# Nanobody substitutions against ribosomal protein uS4

The target was small ribosomal subunit protein uS4 from Lentisphaerota: MAEAAEKKRTGKGAKHTLCRRIGQCIWGMPNCPTNSRTVKKADGREDTSTPRAYPAGQHGPTKRRSKLSTYGELLLEKQKLKAFYDLTEHQLRFIYQKAKSGEGTTGDKLIRNLEMRLASTVYRSGLAKTIWAARQLVSHRHVLVDGKIVDRASYRLKPGQVISINAQRSPVICEIAKGNDVIVPDYLQKDQEACKVTVAREPLPEEIKVDVNIMKVIEFYAR

The starting nanobody, numbered sequentially along its chain, was: QVQLVESGGALVQPGGSLRLSCAASGFYYNAKNNRWYRQAPGKEREWVAGIYIMSQRKSYEDSVEGRFTISRDDARNTVYLQMNSLKPEDTAVYYCAAVTIAPSSKQEYYWGQGTQVTVSS

Structure prediction before any mutation:
């Protein structure tokens, strides 16, 4: 009941709380508080101090930041990963469990599975400005995979598939996407003018740019 | 040893273009956040543009958006700032920076020496 009324509140109302804790924006958003304070610290006056070292909340920097416990370090890495891909705890745990089983390295499989989600690829390719916009575009049926509507953010893409925006239905969305200037990973081939993205191959683990200690995430779930 | 070396600063006329480069040694740019800053005479150093490693997205200060473009060449381990439609207000020493992605208590900033850009008739 309260969860439905607070939908996206933990993600929206406290969105940059995690950014403040780590001292930089997870999503690279220009309105992130860490950008302004980064500039002030980069001005050379107090370049080793971060005003974001204090606990998230109402009162700010009067409290000295304490060291994280072992559990706190694991939790932080898991929260970073969850926030970047805009997942619920249930979703991330489920993906972890699927990666844990079967052949291959759990960490590599976990990250690959996260990157190959439709919403993640829509975001990485710049078809949407934010991960939340990417999920919304998918759920609102604006995204096509090989010409067919796919409305599940969790849909797992495979090499050879083509993602596109339905320009006839959603012309404004395609025009907005053309203005997104992102570094597109090599495993994605973007046709900017057509608002299409081809998954050329599966990503290599080193190509996935997520500053998260994946082994700590695995350890978090193994507790 | 970690080094950042800026180059490309020059005197240009209003409306002109200039491309700044920042070559790195001792680390790889695609493993750190990449930033450009500038400092005009008598003013505080201000952020101009950045590339965020986790999102691979670029962002710009409002006054330069649409005119400046940050980019990265991983093969040359170099970050660029393409500056178009230059105005006298863009006159400043331009600095590149690289910032480690680490817990807040372990963040480190690496700075270049700066390169002078002057926009005047």
């Amino acid at each position: 009941m309260a969860e439905a009324a607070e939908k996206k509140r933990t993600g929206k109302g406290a969105k940059h709380t995690l950014c403040r804790r780590i001292g930089q924006c997870i999503w690279g958003m220009p309105n992130c508080p860490t950008n302004s304070r980064t500039v002030k610290k980069a001005d050379g006056r107090e370049d080793t101090s971060t005003p974001r070292a204090y606990p998230a909340g109402q009162h700010g920097p009067t409290k000295r930041r304490s060291k994280l416990s072992t559990y706190g370090e694991l939790l932080l890495e898991k929260q970073k990963l969850k926030a970047f891909y805009d997942l619920t705890e249930h979703q991330l745990r489920f993906i972890y469990q699927k990666a844990k089983s079967g052949e291959g390295t759990t960490g590599d499989k976990l990250i690959r599975n996260l990157e190959m989600r439709l919403a993640s690829t829509v975001y990485r390719s710049g078809l949407a400005k934010t991960i939340w916009a990417a999920r919304q575009l998918v759920s609102h049926r604006h995204v096509l995979v090989d010409g067919k509507i796919v409305d599940r953010a969790s849909y797992r893409l495979k090499p050879g598939q083509v993602i596109s925006i339905n320009a006839q239905r959603s012309p404004v969305i395609c025009e907005i996407a053309k203005g997104n200037d992102v570094i597109v990973p090599d495993y994605l081939q973007k046709d900017q003018e057509a608002c299409k993205v081809t998954v050329a191959r599966e990503p290599l683990p080193e190509e996935i740019k997520v500053d998260v200690n994946i082994m700590k995430v695995i350890e978090f779930y193994a507790r | 040893q970690v080094q950042l070396v800026e180059s490309g600063g020059a005197l240009v006329q209003p409306g002109g273009s200039l491309r700044l480069s920042c070559a790195a040694s001792g680390f790889y740019y695609n493993a750190k956040n990449n930033r450009w800053y500038r400092q005009a005479p008598g003013k505080e150093r201000e952020w101009v543009a950045g590339i965020y490693i986790m999102s691979q997205r670029k962002s710009y200060e409002d006054s330069v958006e649409g005119r400046f473009t940050i980019s990265r060449d991983d093969a040359r381990n170099t970050v660029y700032l393409q500056m178009n439609s230059l105005k006298p207000e863009d006159t400043a020493v331009y600095y590149c920076a690289a910032v480690t992605i680490a817990p807040s208590s372990k963040q480190e900033y690496y700075w270049g020496q700066g390169t002078q850009v002057t926009v005047s008739s």

All structures and outcomes described here were computed rather than measured, and real binding may differ.

## Round 1: Y52L

Binder Y52, in CDR2, lay against target C25 and G28 and hydrogen-bonded to target N35. Replacing it with leucine was predicted to weaken binding greatly, and the starting design remained the parent sequence. The variant could not be placed reliably on the target. Leucine has neither a flat ring nor a polar group, and either loss may have mattered.

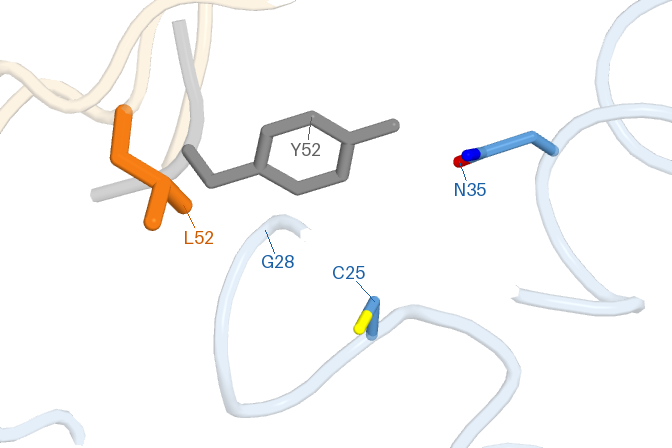
Y52L is overlaid on the parent pose, with the old side chain gray, the new one orange, and target C25, G28 and N35 blue. Throughout, dashed lines are the polar contacts of just the one model drawn; only those that persist from model to model count as bonds in the text.

## Round 2: N33T

In CDR1, N33 formed a hydrogen bond with target Q24. Threonine here was predicted to be strongly deleterious and was not kept. No dependable binding geometry emerged. The shorter, branched side chain may have been unable to reach Q24 as the asparagine amide had.

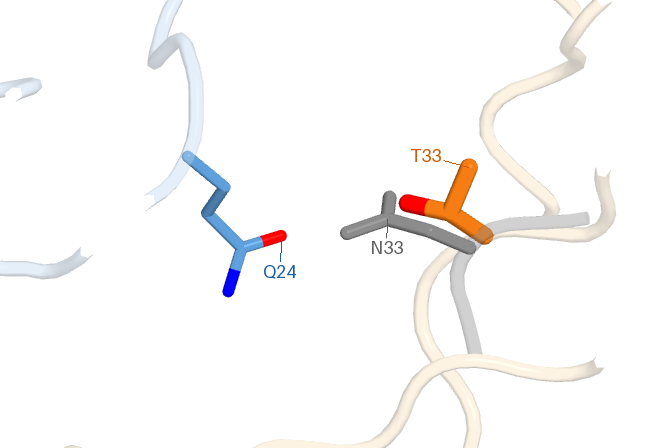
N33T is overlaid on the parent pose beside target Q24.

## Round 3: R57K

R57 of CDR2 hydrogen-bonded to the backbone of target Y123, A128 and K129 and rested against Y123 and V182. Lysine was expected to reduce affinity, so arginine stayed. The variant's placement was uncertain. Because lysine preserves the charge, the site probably depended on arginine's guanidinium group, which can bridge separate backbone carbonyls.

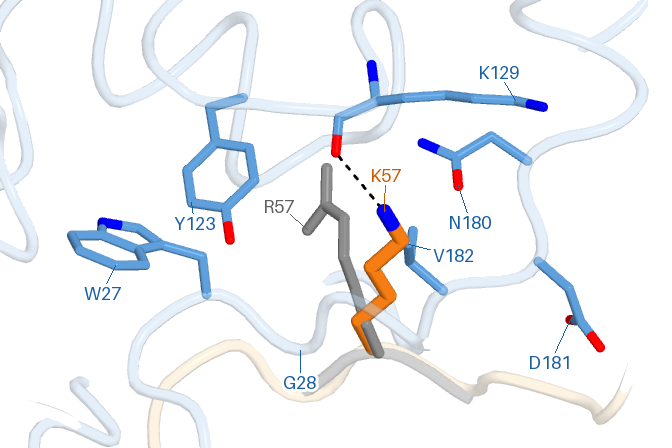
R57K is shown with target residues including Y123, K129 and V182.

## Round 4: N33F, Y52F and R57S

This round changed binder N33, Y52 and R57 together, which had bonded respectively to target Q24, N35 and the backbone of Y123, A128 and K129. The combination was far inferior by the score and was dropped. It yielded no trustworthy complex. Each substitution removed a hydrogen-bonding group that had been in use, but their individual costs could not be separated.

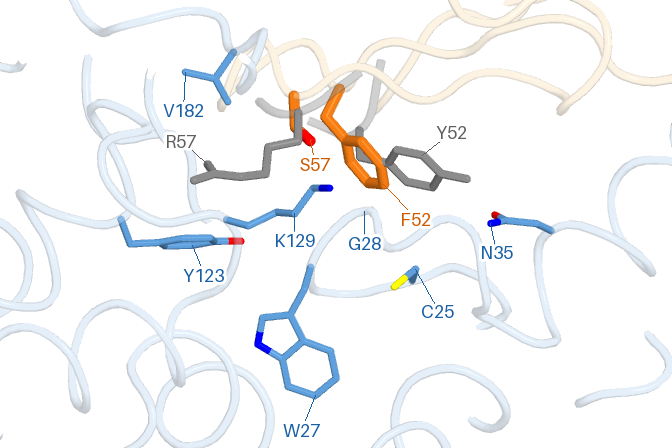
R57S and Y52F are overlaid on the parent pose near target G28, N35, Y123 and K129.

## Round 5: Y52M

Methionine replaced binder Y52, the ring that touched target C25 and G28 and bonded to N35. The substitution was predicted to diminish binding, leaving the parent sequence unchanged. The binding mode was again unresolved. Together with leucine, this suggested that hydrophobic bulk alone could not stand in for tyrosine.

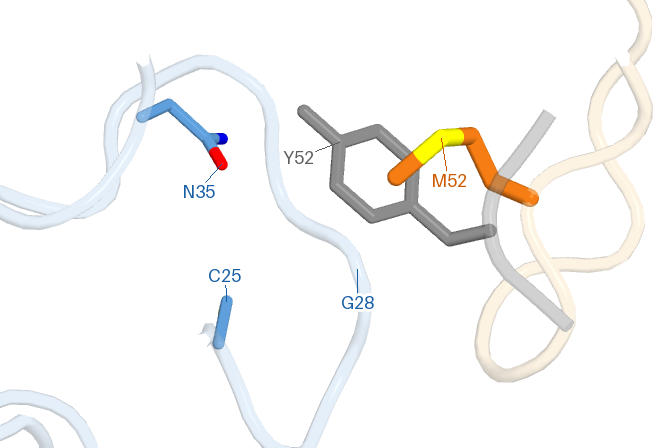
Y52M is shown with target C25, G28 and N35.

## Round 6: I53W

I53 in CDR2 only grazed target K209. Tryptophan was predicted to strengthen binding, and I53W entered the parent sequence.

W53 lay against target K209, V210 and D211, its broad indole probably covering loop surface that isoleucine could not reach. The binder also shifted, giving up the contact of its Y52 with target C25 and those of its Q107 with target I22 and G23.

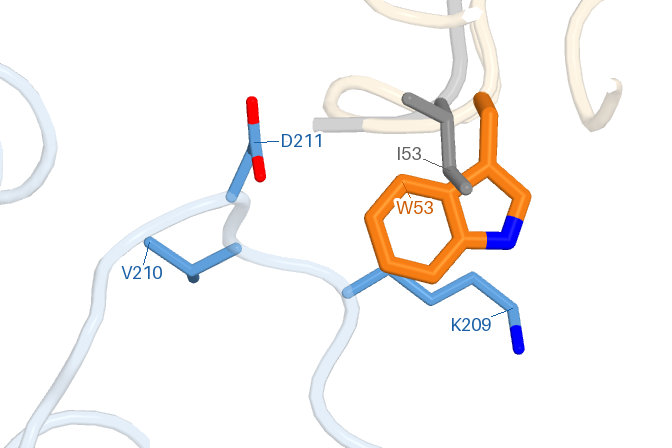
I53W is shown with target K209, V210 and D211.

## Round 7: M54K

Binder M54 nestled among target I26, F84, V210 and D211, while its backbone hydrogen-bonded to target R124. Lysine was expected to reduce affinity sharply and was rejected. No credible pose was obtained. The likely cause was the cost of burying a charged amine in largely nonpolar surroundings.

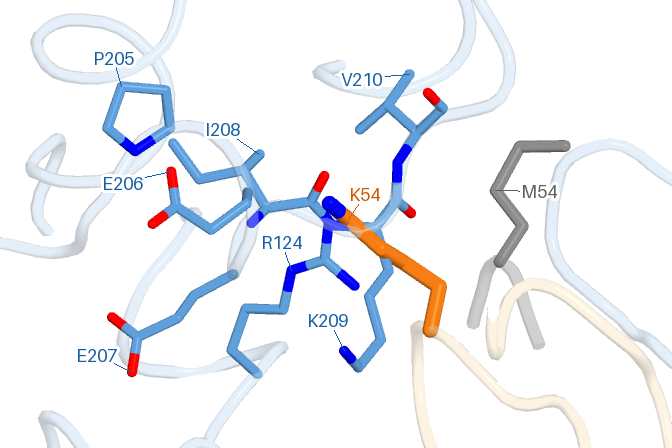
M54K is overlaid on the parent pose with target R124 and P205 through V210.

## Round 8: K106E

K106, in CDR3, had no consistent contact with the target. Reversing its charge was predicted to be beneficial, and K106E was carried forward.

E106 only brushed target R64, but the binder settled differently. Its R35 and Y37 gained hydrogen bonds to the backbone of target T34 and N35, respectively, and its W47 met target P30, while its I51 drew away from target I183. The benefit may have come from this rearrangement or from a more compatible charge near R64.

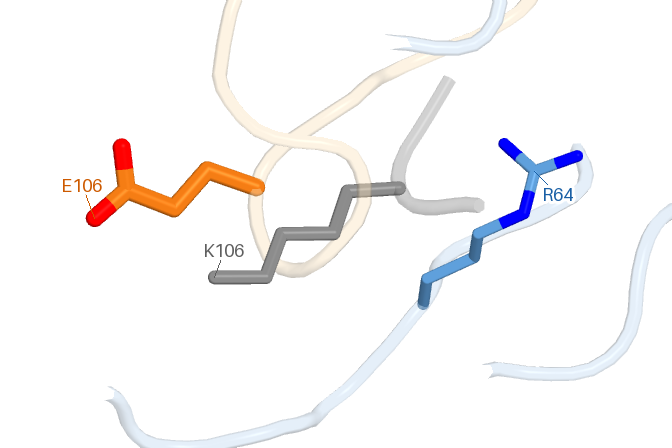
K106E is shown near target R64, with the earlier binder overlaid on the new pose.

## Round 9: Y109R

Y109 of CDR3 made only glancing contact with target G23, Q24 and T38. Arginine was predicted to boost binding and joined the parent sequence.

R109 hydrogen-bonded to the backbone of target G23, plausibly turning a loose contact into a directed one. As the pose moved, binder P103 reached target N213, binder R35 lost its bond to target T34, and binder W53 left target V210.

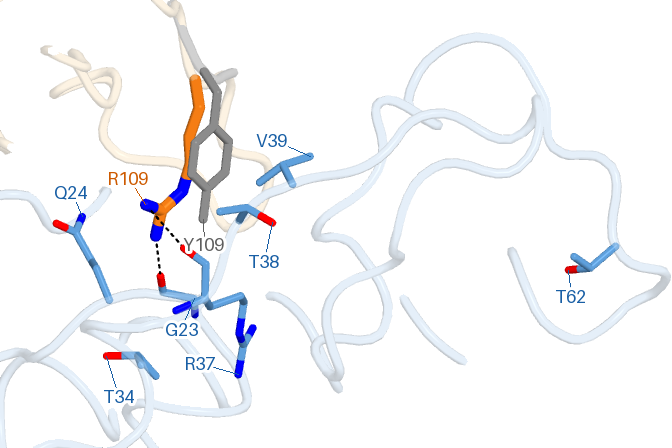
Y109R is shown with target residues including G23, Q24 and T38.

## Round 10: Q107A

Binder Q107 leaned on target Q24. Shortening it to alanine was predicted to be neutral, and the parent sequence stood.

In a shifted pose, A107 touched target G23 and Q24 and formed a main-chain hydrogen bond with I22. Binder S104 bonded to target K216 and binder R109 to the backbone of target T34, while binder M54 lost target V212. The glutamine side chain appeared dispensable.

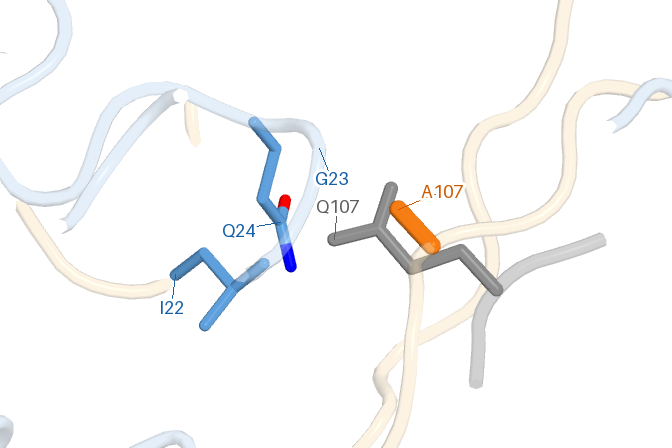
Q107A is shown with target I22, G23 and Q24.

## Round 11: P103R

P103 in CDR3 sat against target N213. The arginine variant was inferior by the score and was set aside. R103 scarcely reached N213, and binder R35 lost its hydrogen bond to target Q24. Proline may have supplied a compact fit or a loop shape that flexible arginine could not maintain.

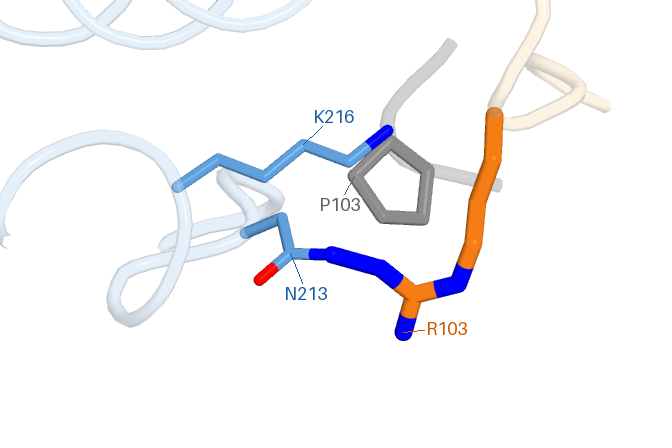
P103R is shown near target N213 and K216, with the earlier binder overlaid on the new pose.

## Round 12: S59H

S59 of CDR2 hydrogen-bonded to the backbone of target G28 and touched P30. Histidine was predicted to weaken binding severely, so serine was retained.

H59 still met target P30, but the bond to G28 disappeared and the binder moved. Binder W47 lost target P30 and N35, and binder R35 lost target Q24. The ring was probably too large for a site where a small hydroxyl had approached the backbone closely.

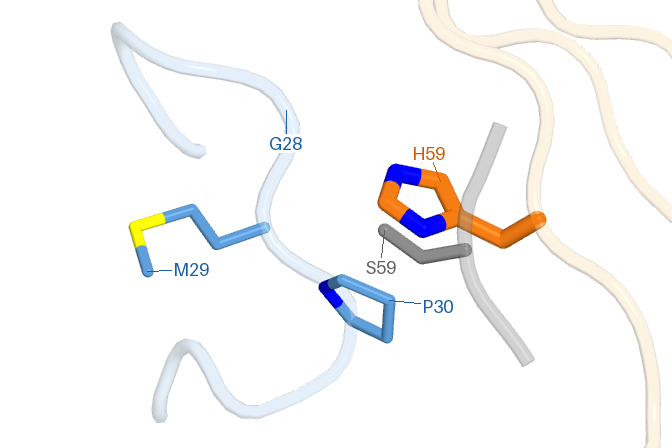
S59H is shown with target G28, M29 and P30.

## Round 13: V99Q

V99 in CDR3 was in marginal contact with target Q24. Glutamine was expected to leave affinity about the same and was not adopted.

Q99 lay against target Q24 and hydrogen-bonded to the backbone of G23. With the accompanying shift, binder R35 switched from target Q24 to N35, binder P103 left target N213, and binder W111 left target T38. Gains and losses seemed to cancel.

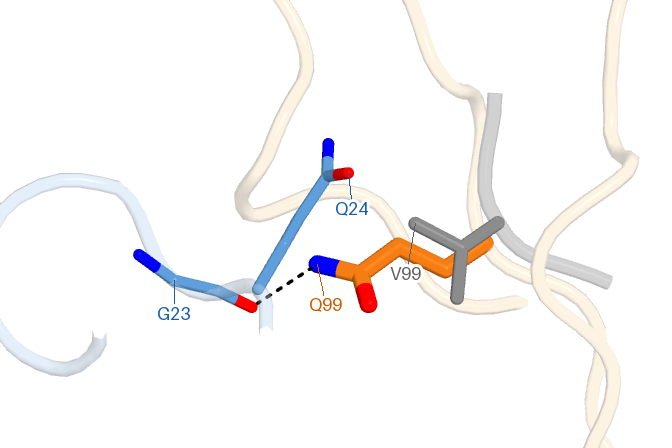
V99Q is shown with target G23 and Q24.

## Round 14: S104D

Binder S104 lightly touched target E77 and K80. Aspartate was predicted to be neutral, and the parent sequence kept serine.

D104 made a salt bridge with target K216 and a hydrogen bond to N213, but it also sat near the negative charge of target E77. Among other changes, binder R109 came close to the like-charged target R37. These repulsions may have offset the new attractions.

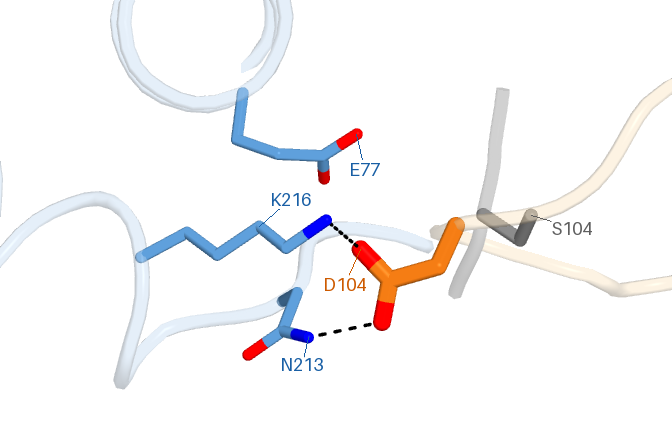
S104D is shown with target E77, N213 and K216.

## Round 15: I51F, E106P and Q107A

Binder I51 only skimmed target I183, binder E106 had no stable partner by this stage, and binder Q107 rested on target Q24. Substituting them together was expected to enhance affinity, and the variant became the parent sequence.

F51 packed against target I183, P106 made no lasting contact, and A107 just reached target Q24. Binder A102 gained target D211 and V212, while binder P103 lost N213. Better nonpolar packing by phenylalanine and a stiffer CDR3 from proline were both plausible, but neither was isolated. Q107A alone had been neutral.

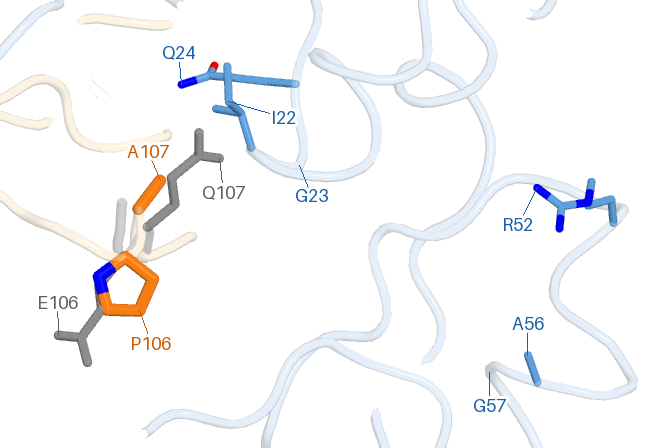
Q107A and E106P are shown with target I22, G23, Q24, R52, A56 and G57.

## Round 16: Y52H

In the updated parent sequence, binder Y52 touched target G28 and hydrogen-bonded to N35. Histidine was predicted to be deleterious and was not kept.

H52 bonded to the backbone of target C25 and I26 and lay against W27 and G28, but the bond to N35 was gone. The shifted binder gained contacts with target F84 and D181, while its N33, R35 and M54 lost target D211, Q24 and V212, respectively. As with leucine and methionine, the replacement probably lacked tyrosine's combination of a ring and a far-reaching hydroxyl.

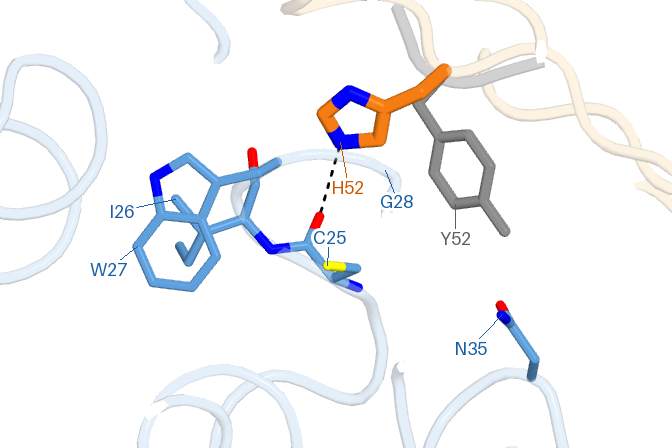
Y52H is shown with target C25, I26, W27, G28 and N35.

## The resulting design and the target's preferences

The best design came from round 15 and was far superior to the start by the score. It carried I51F, I53W, K106P (by way of glutamate), Q107A and Y109R.

Its sequence was: QVQLVESGGALVQPGGSLRLSCAASGFYYNAKNNRWYRQAPGKEREWVAGFYWMSQRKSYEDSVEGRFTISRDDARNTVYLQMNSLKPEDTAVYYCAAVTIAPSSPAERYWGQGTQVTVSS

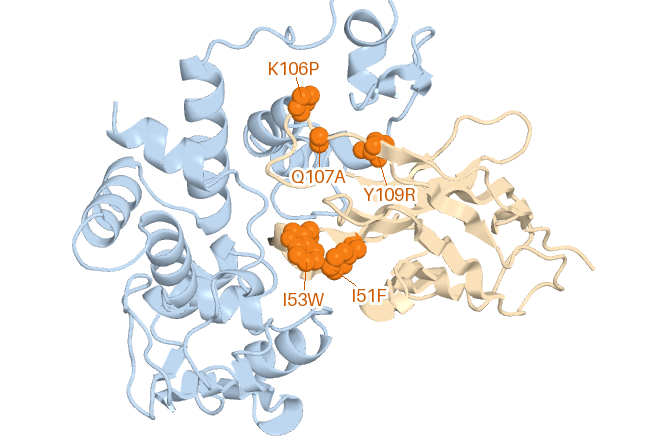
The whole complex is shown with the target pale blue, the binder pale orange, and side chains that differ from the start as orange spheres.

The predictions favored an interface carried by CDR2, with side chains suited to the exposed backbone and nonpolar patches of the target. They preferred tyrosine at binder position 52 to reach target N35, uncharged methionine at 54 beside target F84 and V210, arginine at 57 for the backbone of target Y123, A128 and K129, and a small hydroxyl at 59 for target G28. In CDR1, they favored the amide of N33, which bonded to target Q24 and D211.

Around this core, they favored a large aromatic at binder position 53 against target K209, and arginine at 109, although its partner had changed from target G23 to E46 in the best design. Binder F51 and P106 were supported only as part of a combination. Positions 99, 104 and 107 tolerated the substitutions tried, but extra contacts there brought no predicted gain on their own.

The changes to avoid, by these predictions, were a positive charge at binder position 54, bulk at 59, arginine in place of P103, and replacements for the hydrogen-bonding side chains at 33, 52 and 57, even one as conservative as R57K.